# Antibody design against an AraC-type arabinose-binding domain protein

The target is an AraC-type arabinose-binding/dimerisation domain-containing protein from Balneolales. Its site combines a hydrophobic patch of strand residues with a glutamate-rich loop and the strand that follows it.

Target sequence: MAVRCEITYPSGDQFPERGILSETVHKNDHTALVVMHLAPGEELNEHTSKFPVWIQTMDGQGVLKTPTEEHEMRPGTWIFLNPSEEHAVYPSGDRILRFALVIMK

Starting antibody Fv: VH: QVQLQESGPGLVKPSETLSLTCTVSGGSIRSQKVSWVRQPPGKGLEWIGYINHAGRANYNPSLKSRLTISVDMSKSQFSLTLSSATAADTAVYYCARPGPKFFSNTLGYWGQGTLVTVSS VL: DIVMTQSPLSLPVTPGEPASISCRSSQSLEDYYELYLLAWYLQKPGQSPQLLIYLASKRASGVPDRFSGSGSGTDFTLKISRVEAEDVGVYYCMQYLTMSDTFGQGTRLEIK

A model of the two together, with the target as the first chain:
């Protein structure tokens, strides 16, 4: 059975001007699809996924860091993380950074 | 090798501003977040707030109206001010930062704490 | 705010016996990676707090195997398999799911 999800973000978004928002689009026993919204100056760190994760940048720009690597994030960028890979995400500039997490259980 | 040291006056008069600094030395590459935690004598721990590397602070809602946390990167110093001090603000004040796990948000490194007494 | 409630608040133990401390949160501590953002700290007499457990179940560096954490959702437990004299102090759970951390009230562990 297929699952269909649809999300859109209007131009000139009315997001909170501060903070981090996680939005679970879909979740089941096999996968989770989460959209993250990071305000400028925030950072997302503190933990790792026990599952492999694809990260797809939807809007804005930023950097994903691991202990040994840095990867640019811009709309259309895909980054794969192995289970337990430590990482942090830093928005760049004065725009919101929005990206999807595709968590594969 | 990470070291944190709190400093400030040991005594503050009621209605005056409580001011503390935390000097951070050593440590890992990118951890600039510093948290403040206090402990009234004989009581439990209370989280005060933090400031991150970009200067963004987040505060305990119960203290927010009186509280400022700031950073001076040139001195590796983090500051706490709490205006309109009362006896309820008497506590040991700790600064703490993440570690040792890479990209951690737990409080892995703690200063030794400094007692601030609010009394006339 | 997420309220953290510990029990018991006082825990006298005989050396060599197990100890168990409960911590309950007012809402789930699960994040988007299905990790539980709960930590345990020990404050020994006259000392600063020290991190024991993070992510509900992972021991911090240098913490002995006799300490273990478990739990999920809103209910979490710290266990000491065999209490030693050096384990005396106050144990705190802390949630760090939100950008506004909160501690439990503390559990004082004493040798009887």
């Amino acid at each position: 059975m297929a699952v269909r999800c649809e999300i859109t973000y209007p131009s000139g978004d009315q997001f909170p001007e501060r903070g981090i928002l996680s939005e679970t689009v879909h979740k089941n026993d096999h996968t989770a699809l989460v959209v993250m919204h990071l305000a400028p100056g925030e950072e997302l760190n503190e933990h790792t996924s026990k599952f492999p994760v694809w990260i797809q940048t939807m809007d804005g720009q930023g950097v994903l860091k691991t202990p040994t690597e840095e990867h640019e994030m811009r709309p259309g960028t895909w980054i794969f993380l192995n289970p337990s890979e430590e990482h942090a995400v830093y928005p760049s500039g004065d725009r919101i950074l929005r990206f999807a997490l595709v968590i594969m259980k | 090798q990470v070291q944190l040291q709190e400093s400030g006056p040991g005594l503050v008069k009621p209605s005056e501003t409580l001011s503390l600094t935390c000097t951070v030395s050593g440590g890992s590459i990118r951890s600039q977040k510093v948290s403040w935690v206090r402990q009234p004598p004989g009581k439990g721990l209370e989280w005060i707030g933090y400031i991150n590397h970009a200067g963004r602070a987040n505060y305990n809602p119960s203290l927010k109206s009186r509280l400022t946390i700031s950073v001076d990167m040139s001195k590796s110093q983090f500051s706490l001010t709490l205006s309109s001090a009362t006896a309820a603000d008497t506590a040991v004040y700790y600064c703490a930062r993440p570690g040792p796990k890479f990209f951690s948000n737990t409080l892995g490194y703690w200063g030794q704490g400094t007692l601030v007494t609010v009394s006339s | 705010d997420i309220v953290m409630t510990q029990s018991p608040l006082s825990l006298p133990v005989t050396p060599g016996e197990p100890a168990s401390i409960s911590c309950r949160s007012s809402q789930s501590l699960e994040d988007y990676y299905e990790l539980y953002l709960l930590a345990w700290y020990l404050q020994k007499p006259g000392q600063s707090p020290q991190l024991l457990i993070y992510l509900a179940s992972k021991r911090a560096s240098g913490v002995p195997d006799r300490f273990s954490g478990s739990g999920s959702g809103t209910d979490f437990t710290l266990k000491i398999s065999r209490v030693e004299a050096e384990d005396v102090g106050v144990y705190y759970c802390m949630q760090y799911l939100t950008m506004s951390d909160t501690f439990g009230q503390g559990t004082r562990l004493e040798i009887k």

Binder residues are marked HC (heavy chain) or LC (light chain), and unmarked residues belong to the target. Numbering is sequential along each chain. Every structure and outcome here reflects a model's prediction of the interface rather than an experiment.

## Design 1

With LC Tyr33Asn, Leu35Gly and Leu37Arg, computed binding goes down. LC Arg37 gains a salt bridge to Glu46, but LC Asn33 cannot reach Val53, His87, Leu101 and Ile103 as the tyrosine does, and LC Gly35 leaves His47. The lost packing probably outweighs the charge pair.

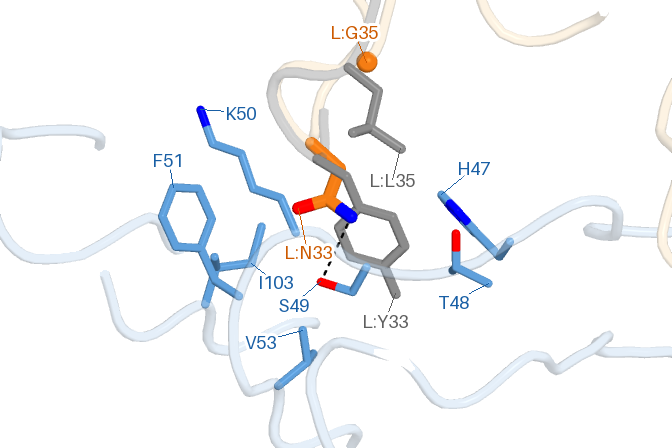
LC Tyr33Asn and Leu35Gly near His47, Val53 and Ile103, with old side chains gray, new ones orange and target residues blue. These views use one predicted model apiece and draw its polar contacts as dashes; the text follows the consensus of the predictions, so the two can differ.

## Design 2

LC Asp31Asn, Tyr32His and Leu37Lys bring a predicted gain and become the running best. An acid beside Glu46 disappears and LC Lys37 forms a salt bridge to it, suggesting better charge matching. LC His32 still rests against Val34, Met36 and Leu101, although LC positions 31 and 32 lose hydrogen bonds to His47.

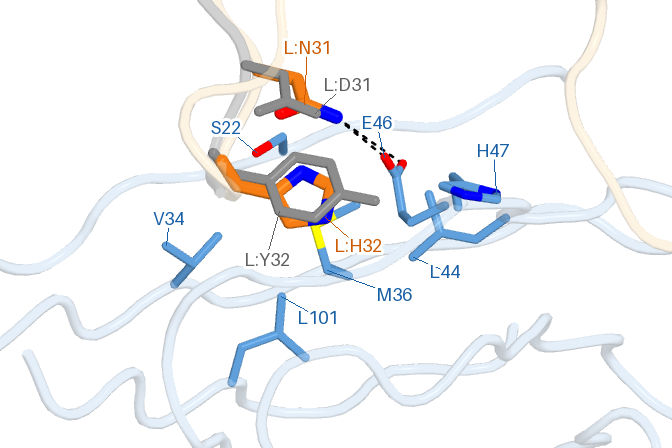
LC Tyr32His and Asp31Asn near Val34, Met36 and Glu46.

## Design 3

The design with HC Asn52Lys, LC Lys58Gln and LC Met99Ile is predicted to bind worse. HC Lys52 pairs with Glu42 but gives up asparagine's hydrogen bonds to the Pro40 and Gly41 backbone, which may need a shorter side chain. LC Ile99 loses methionine's contact with Gly19 and Ile20.

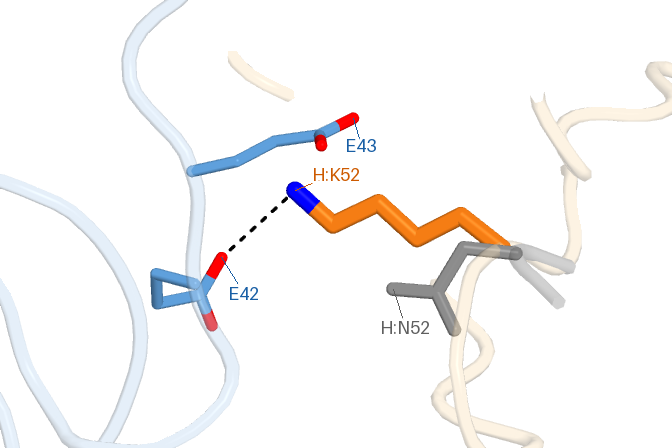
HC Asn52Lys near Glu42 and Glu43, with the old binder laid onto the new pose.

## Design 4

HC Tyr50Phe, HC Arg56His and LC Asn31Asp give a predicted loss. Lacking the hydroxyl, HC Phe50 cannot hydrogen-bond to Glu42, and HC Asn52 also lets go of that acid. A new bond from HC His56 to the Pro40 backbone apparently does not compensate.

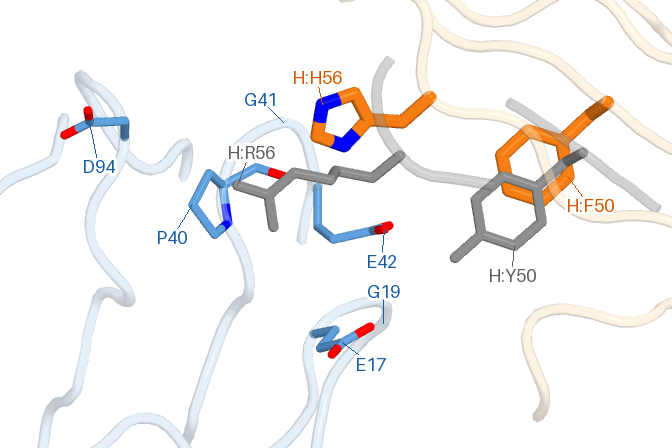
HC Arg56His and Tyr50Phe near Pro40, Gly41 and Glu42.

## Design 5

HC Tyr50Gly, HC Phe102Tyr and LC Asn31Gly are predicted to be strongly deleterious. In the running best, HC Tyr50 bonds to Glu42 and HC Phe102 lies against Lys65 through Pro67. The variant cannot be placed reliably, so its contacts offer no explanation.

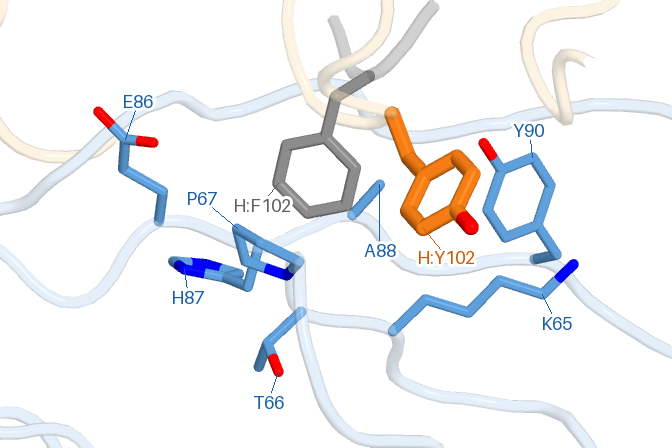
HC Phe102Tyr near Lys65, Pro67 and Glu86.

## Design 6

With HC Asn58Tyr, LC Ala56Gly and LC Met99Gln, computed binding goes up, and all three carry forward. The larger HC Tyr58 extends contact from Arg18 to Glu17 and Gly19. LC Gln99 stays against Ile20 while its amide adds a hydrogen bond to Glu42. Either could contribute; LC Gly56 makes no lasting contact.

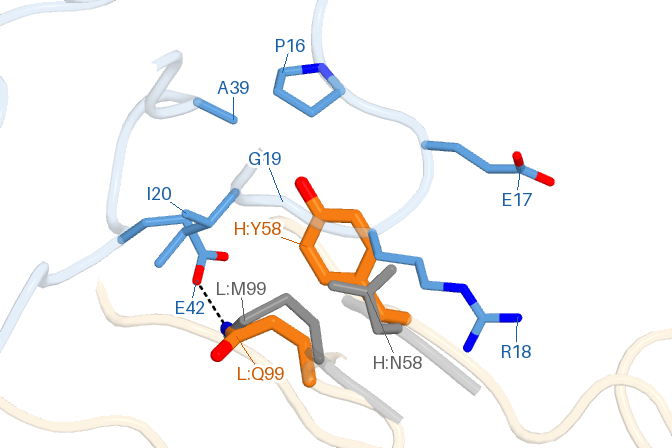
HC Asn58Tyr and LC Met99Gln near Arg18, Ile20 and Glu42.

## Design 7

HC Tyr50Glu, LC Tyr33Leu and LC Leu55His bring a large predicted loss. No dependable pose emerges. Placing an acid near Glu42 and removing the ring that covers Val53 and Ile103 are plausible but unconfirmed causes.

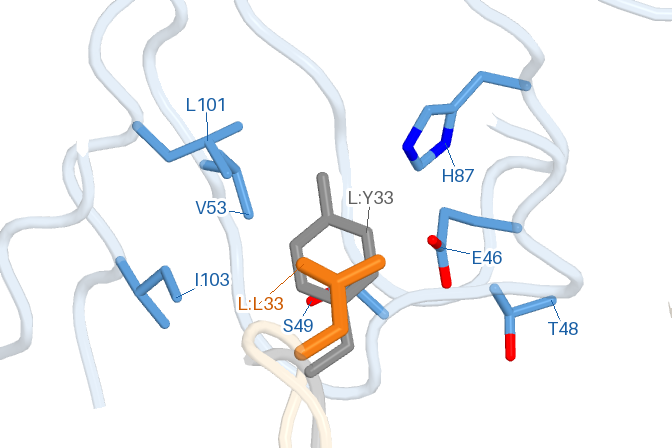
LC Tyr33Leu near Val53, His87 and Ile103.

## Design 8

With HC Ser31Thr, Asn52Phe and Ala54Tyr, computed binding goes down sharply. The pose is uncertain, so one can only suspect that two rings crowd the Pro40 to Glu42 loop, where the smaller originals fit.

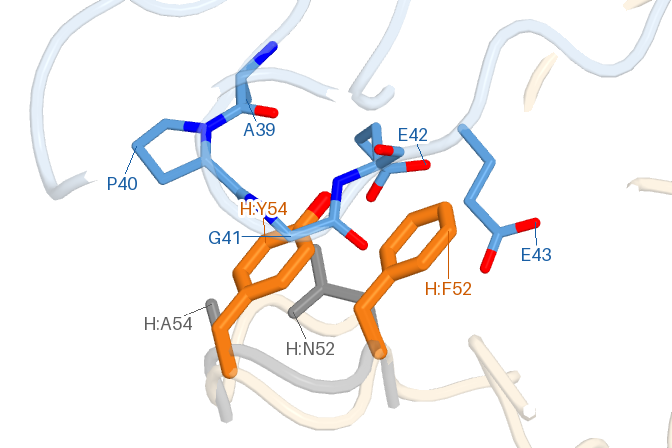
HC Asn52Phe and Ala54Tyr near Pro40 and Glu42, with the variant laid onto the earlier pose.

## Design 9

HC Asn52Ile, Arg56Met and Phe103Tyr are predicted to be strongly deleterious. HC Ile52 touches Glu42, but its nonpolar side chain cannot keep the hydrogen bonds to that loop. HC Met56 loses arginine's packing against Phe15, while HC position 103 remains peripheral.

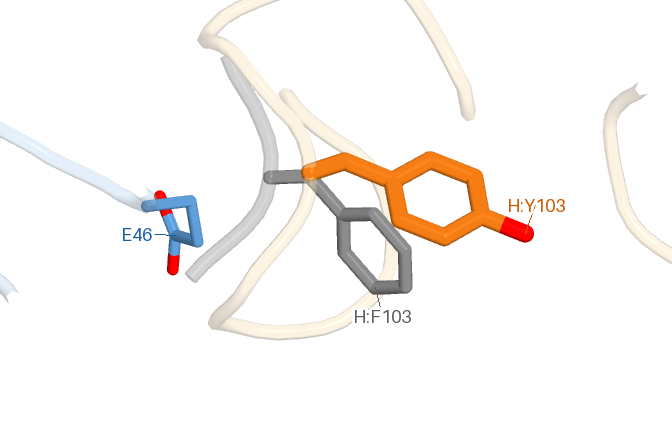
HC Phe103Tyr near Glu46.

## Design 10

The design with HC Phe103Leu, LC Tyr33His and LC Glu34Asp is predicted to bind much worse. LC His33 loses Val53, His87 and Leu101, and LC Asp34 loses salt bridges to Lys50 and Lys105. Both side chains may simply be too short.

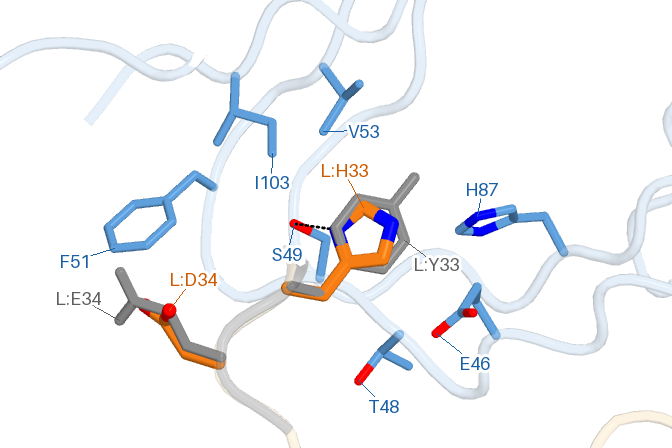
LC Tyr33His and Glu34Asp near Phe51, Val53 and His87.

## Design 11

HC His53Ser, Phe103Gly and Asn105Asp are predicted to be beneficial and join the running best. HC Ser53 adds a backbone-to-backbone hydrogen bond with Gly41, and the HC Gly103 backbone bonds to Asn45, which phenylalanine only grazes. HC Arg30 gains Glu43, Asn45 and Tyr90, though HC Asp105 loosens from Asn45. Smaller side chains may let the heavy chain settle closer.

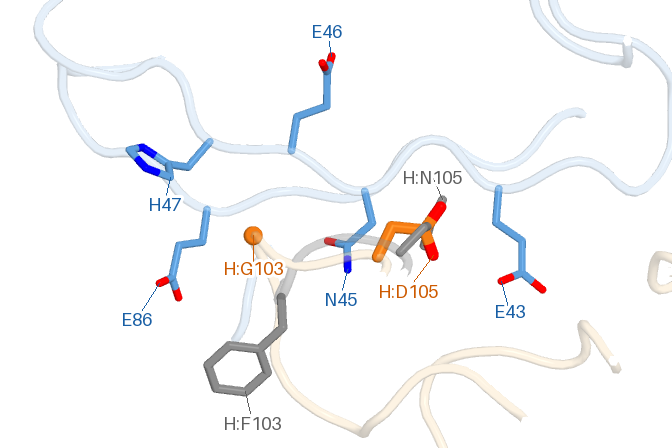
HC Phe103Gly and Asn105Asp near Asn45 and Glu46, with the old binder laid onto the new pose.

## Design 12

HC Phe102Tyr, LC Tyr33Phe and LC Glu34Leu give a large predicted loss. HC Tyr102 keeps Lys65 through Pro67 but loses Glu86 through Ala88, perhaps because its hydroxyl fits poorly. LC Phe33 no longer reaches Ile103, and uncharged LC Leu34 forfeits the Lys105 salt bridge.

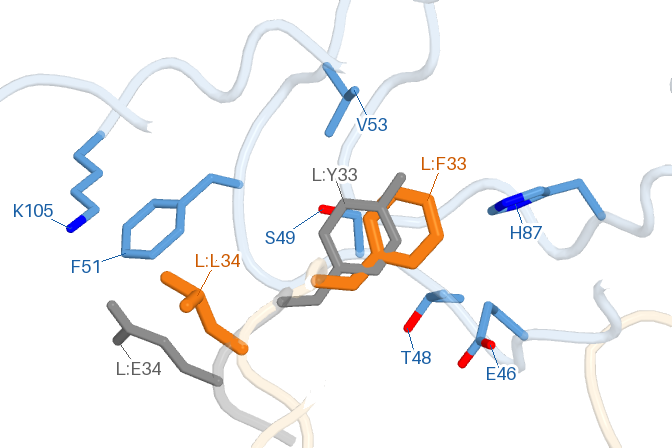
LC Tyr33Phe and Glu34Leu near Phe51, Val53 and Lys105.

## Design 13

With HC Asn52Tyr, HC Gly103Glu and LC Lys58Arg, computed binding goes down steeply. HC Tyr52 loses the hydrogen bonds to Pro40 and Glu42, and HC Glu103 the one to Asn45. LC Arg58 gains a bond to His47, but HC Arg30 disengages, suggesting that added bulk displaces the heavy chain.

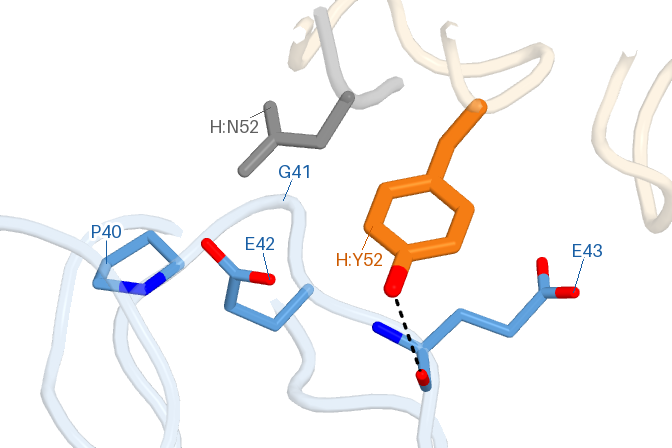
HC Asn52Tyr near Pro40, Glu42 and Glu43.

## Design 14

HC Asp105Asn, LC His32Tyr and LC Gln99Met are predicted to be deleterious. These starting residues largely preserve packing, and HC Asn105 bonds to the Glu43 and Asn45 backbone. However, LC Tyr32 loses the hydrogen bond to Ser22 and LC Met99 the one to Glu42, which may matter more.

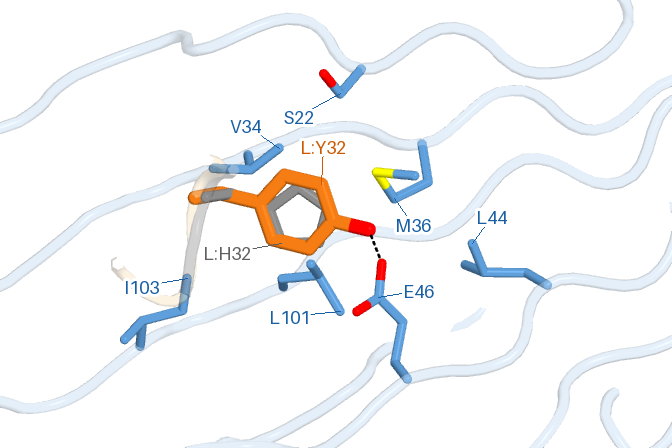
LC His32Tyr near Ser22, Met36 and Glu46.

## Design 15

The design with HC Arg30Ala, Asn52Thr and Ser104Pro is predicted to bind far worse. Each removes a polar link: HC Ala30 loses the Glu43 salt bridge, HC Thr52 keeps its packing without hydrogen bonds, and HC Pro104, which lacks a backbone NH, no longer bonds to Asn45.

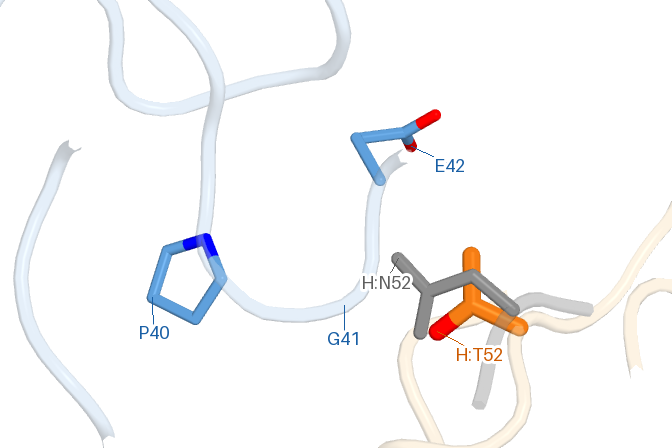
HC Asn52Thr near Pro40, Gly41 and Glu42.

## Design 16

LC His32Tyr, Leu35Glu and Gln99Met bring a large predicted loss. Hydrogen bonds to Ser22 and Glu42 vanish as in design 14, and LC Glu35 trades packing against His47 and Ser49 for bonds to Thr48. Another acid near this acidic stretch may deepen the loss, though the two designs also differ at HC position 105.

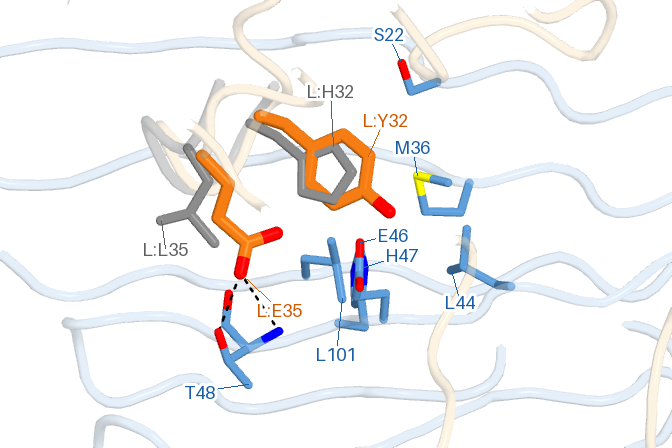
LC His32Tyr and Leu35Glu near Ser22, His47 and Thr48.

## Design 17

With HC Arg56Gly, HC Ser104Val and LC Gly56Ala, computed binding goes down sharply. HC Gly56 has no side chain to lay against Phe15 and Pro40, and HC Ser53 loses its Gly41 bonds, so the arginine may steady this loop. HC Val104 retains the backbone bond to Asn45.

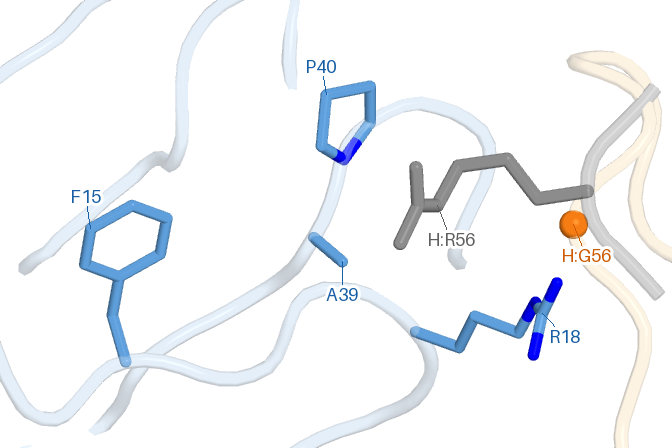
HC Arg56Gly near Phe15 and Pro40.

## Design 18

HC Lys33Arg, Phe102Leu and Asp105Asn are predicted to be strongly deleterious. HC Arg33 gains a salt bridge to Glu43 while HC Arg30 and HC Ser31 lose their links to it, suggesting competition for one acid. The smaller HC Leu102 loses Lys65, although HC Asn105 gains a bond to Asn45.

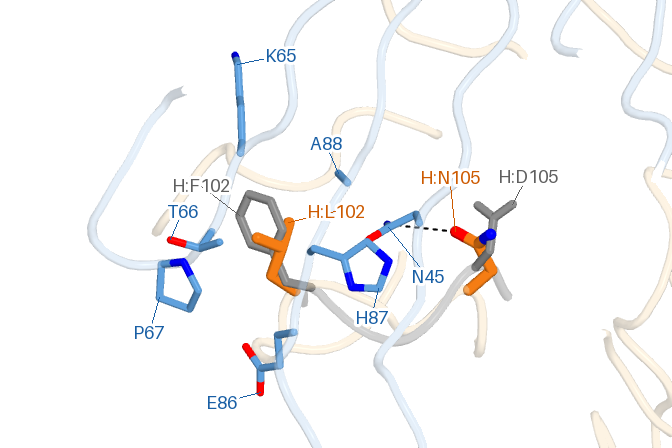
HC Phe102Leu and Asp105Asn near Asn45, Lys65 and Glu86.

## What the target wants from a binder

Design 11 is the overall best and is predicted to bind far better than the start, with a confidently modelled interface. It combines the replacements of designs 2, 6 and 11.

Final sequence: VH: QVQLQESGPGLVKPSETLSLTCTVSGGSIRSQKVSWVRQPPGKGLEWIGYINSAGRAYYNPSLKSRLTISVDMSKSQFSLTLSSATAADTAVYYCARPGPKFGSDTLGYWGQGTLVTVSS VL: DIVMTQSPLSLPVTPGEPASISCRSSQSLENHYELYKLAWYLQKPGQSPQLLIYLGSKRASGVPDRFSGSGSGTDFTLKISRVEAEDVGVYYCMQYLTQSDTFGQGTRLEIK

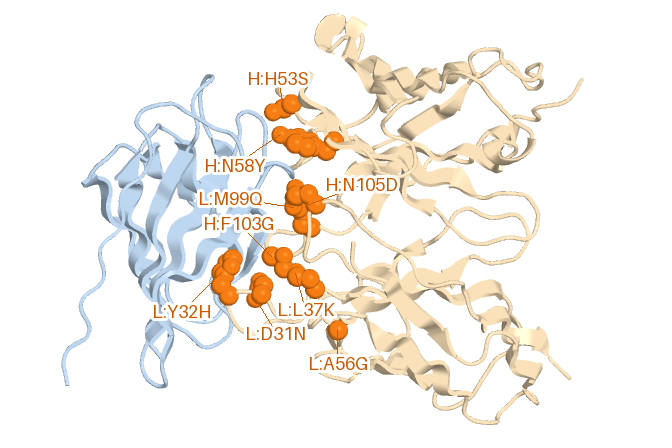
The final complex, with the target pale blue, the binder pale orange and side chains that differ from the start as orange spheres.

Because replacements always come in groups, preferences at single positions are inferences. Around Pro40 to Glu43, the predictions favor hydrogen-bonding side chains at HC Tyr50, HC Asn52 and LC Gln99, and a positive charge at HC Arg30. They favor small residues at HC positions 53 and 103, where the binder's backbone meets the target, and broad packing from HC Arg56, HC Tyr58 and HC Phe102.

On the hydrophobic patch, they favor the polar rings of LC His32 and LC Tyr33, with LC Glu34 reaching Lys105 and LC Leu35 against His47. Near Glu46, they favor a neutral LC Asn31 together with a basic LC Lys37.

The predictions argue against shortening LC Tyr33 or LC Glu34, crowding the Pro40 loop, or trading established contacts for a new salt bridge. Every design that replaces HC Tyr50, HC Asn52, HC Arg56, HC Phe102 or LC Tyr33 is predicted to bind worse.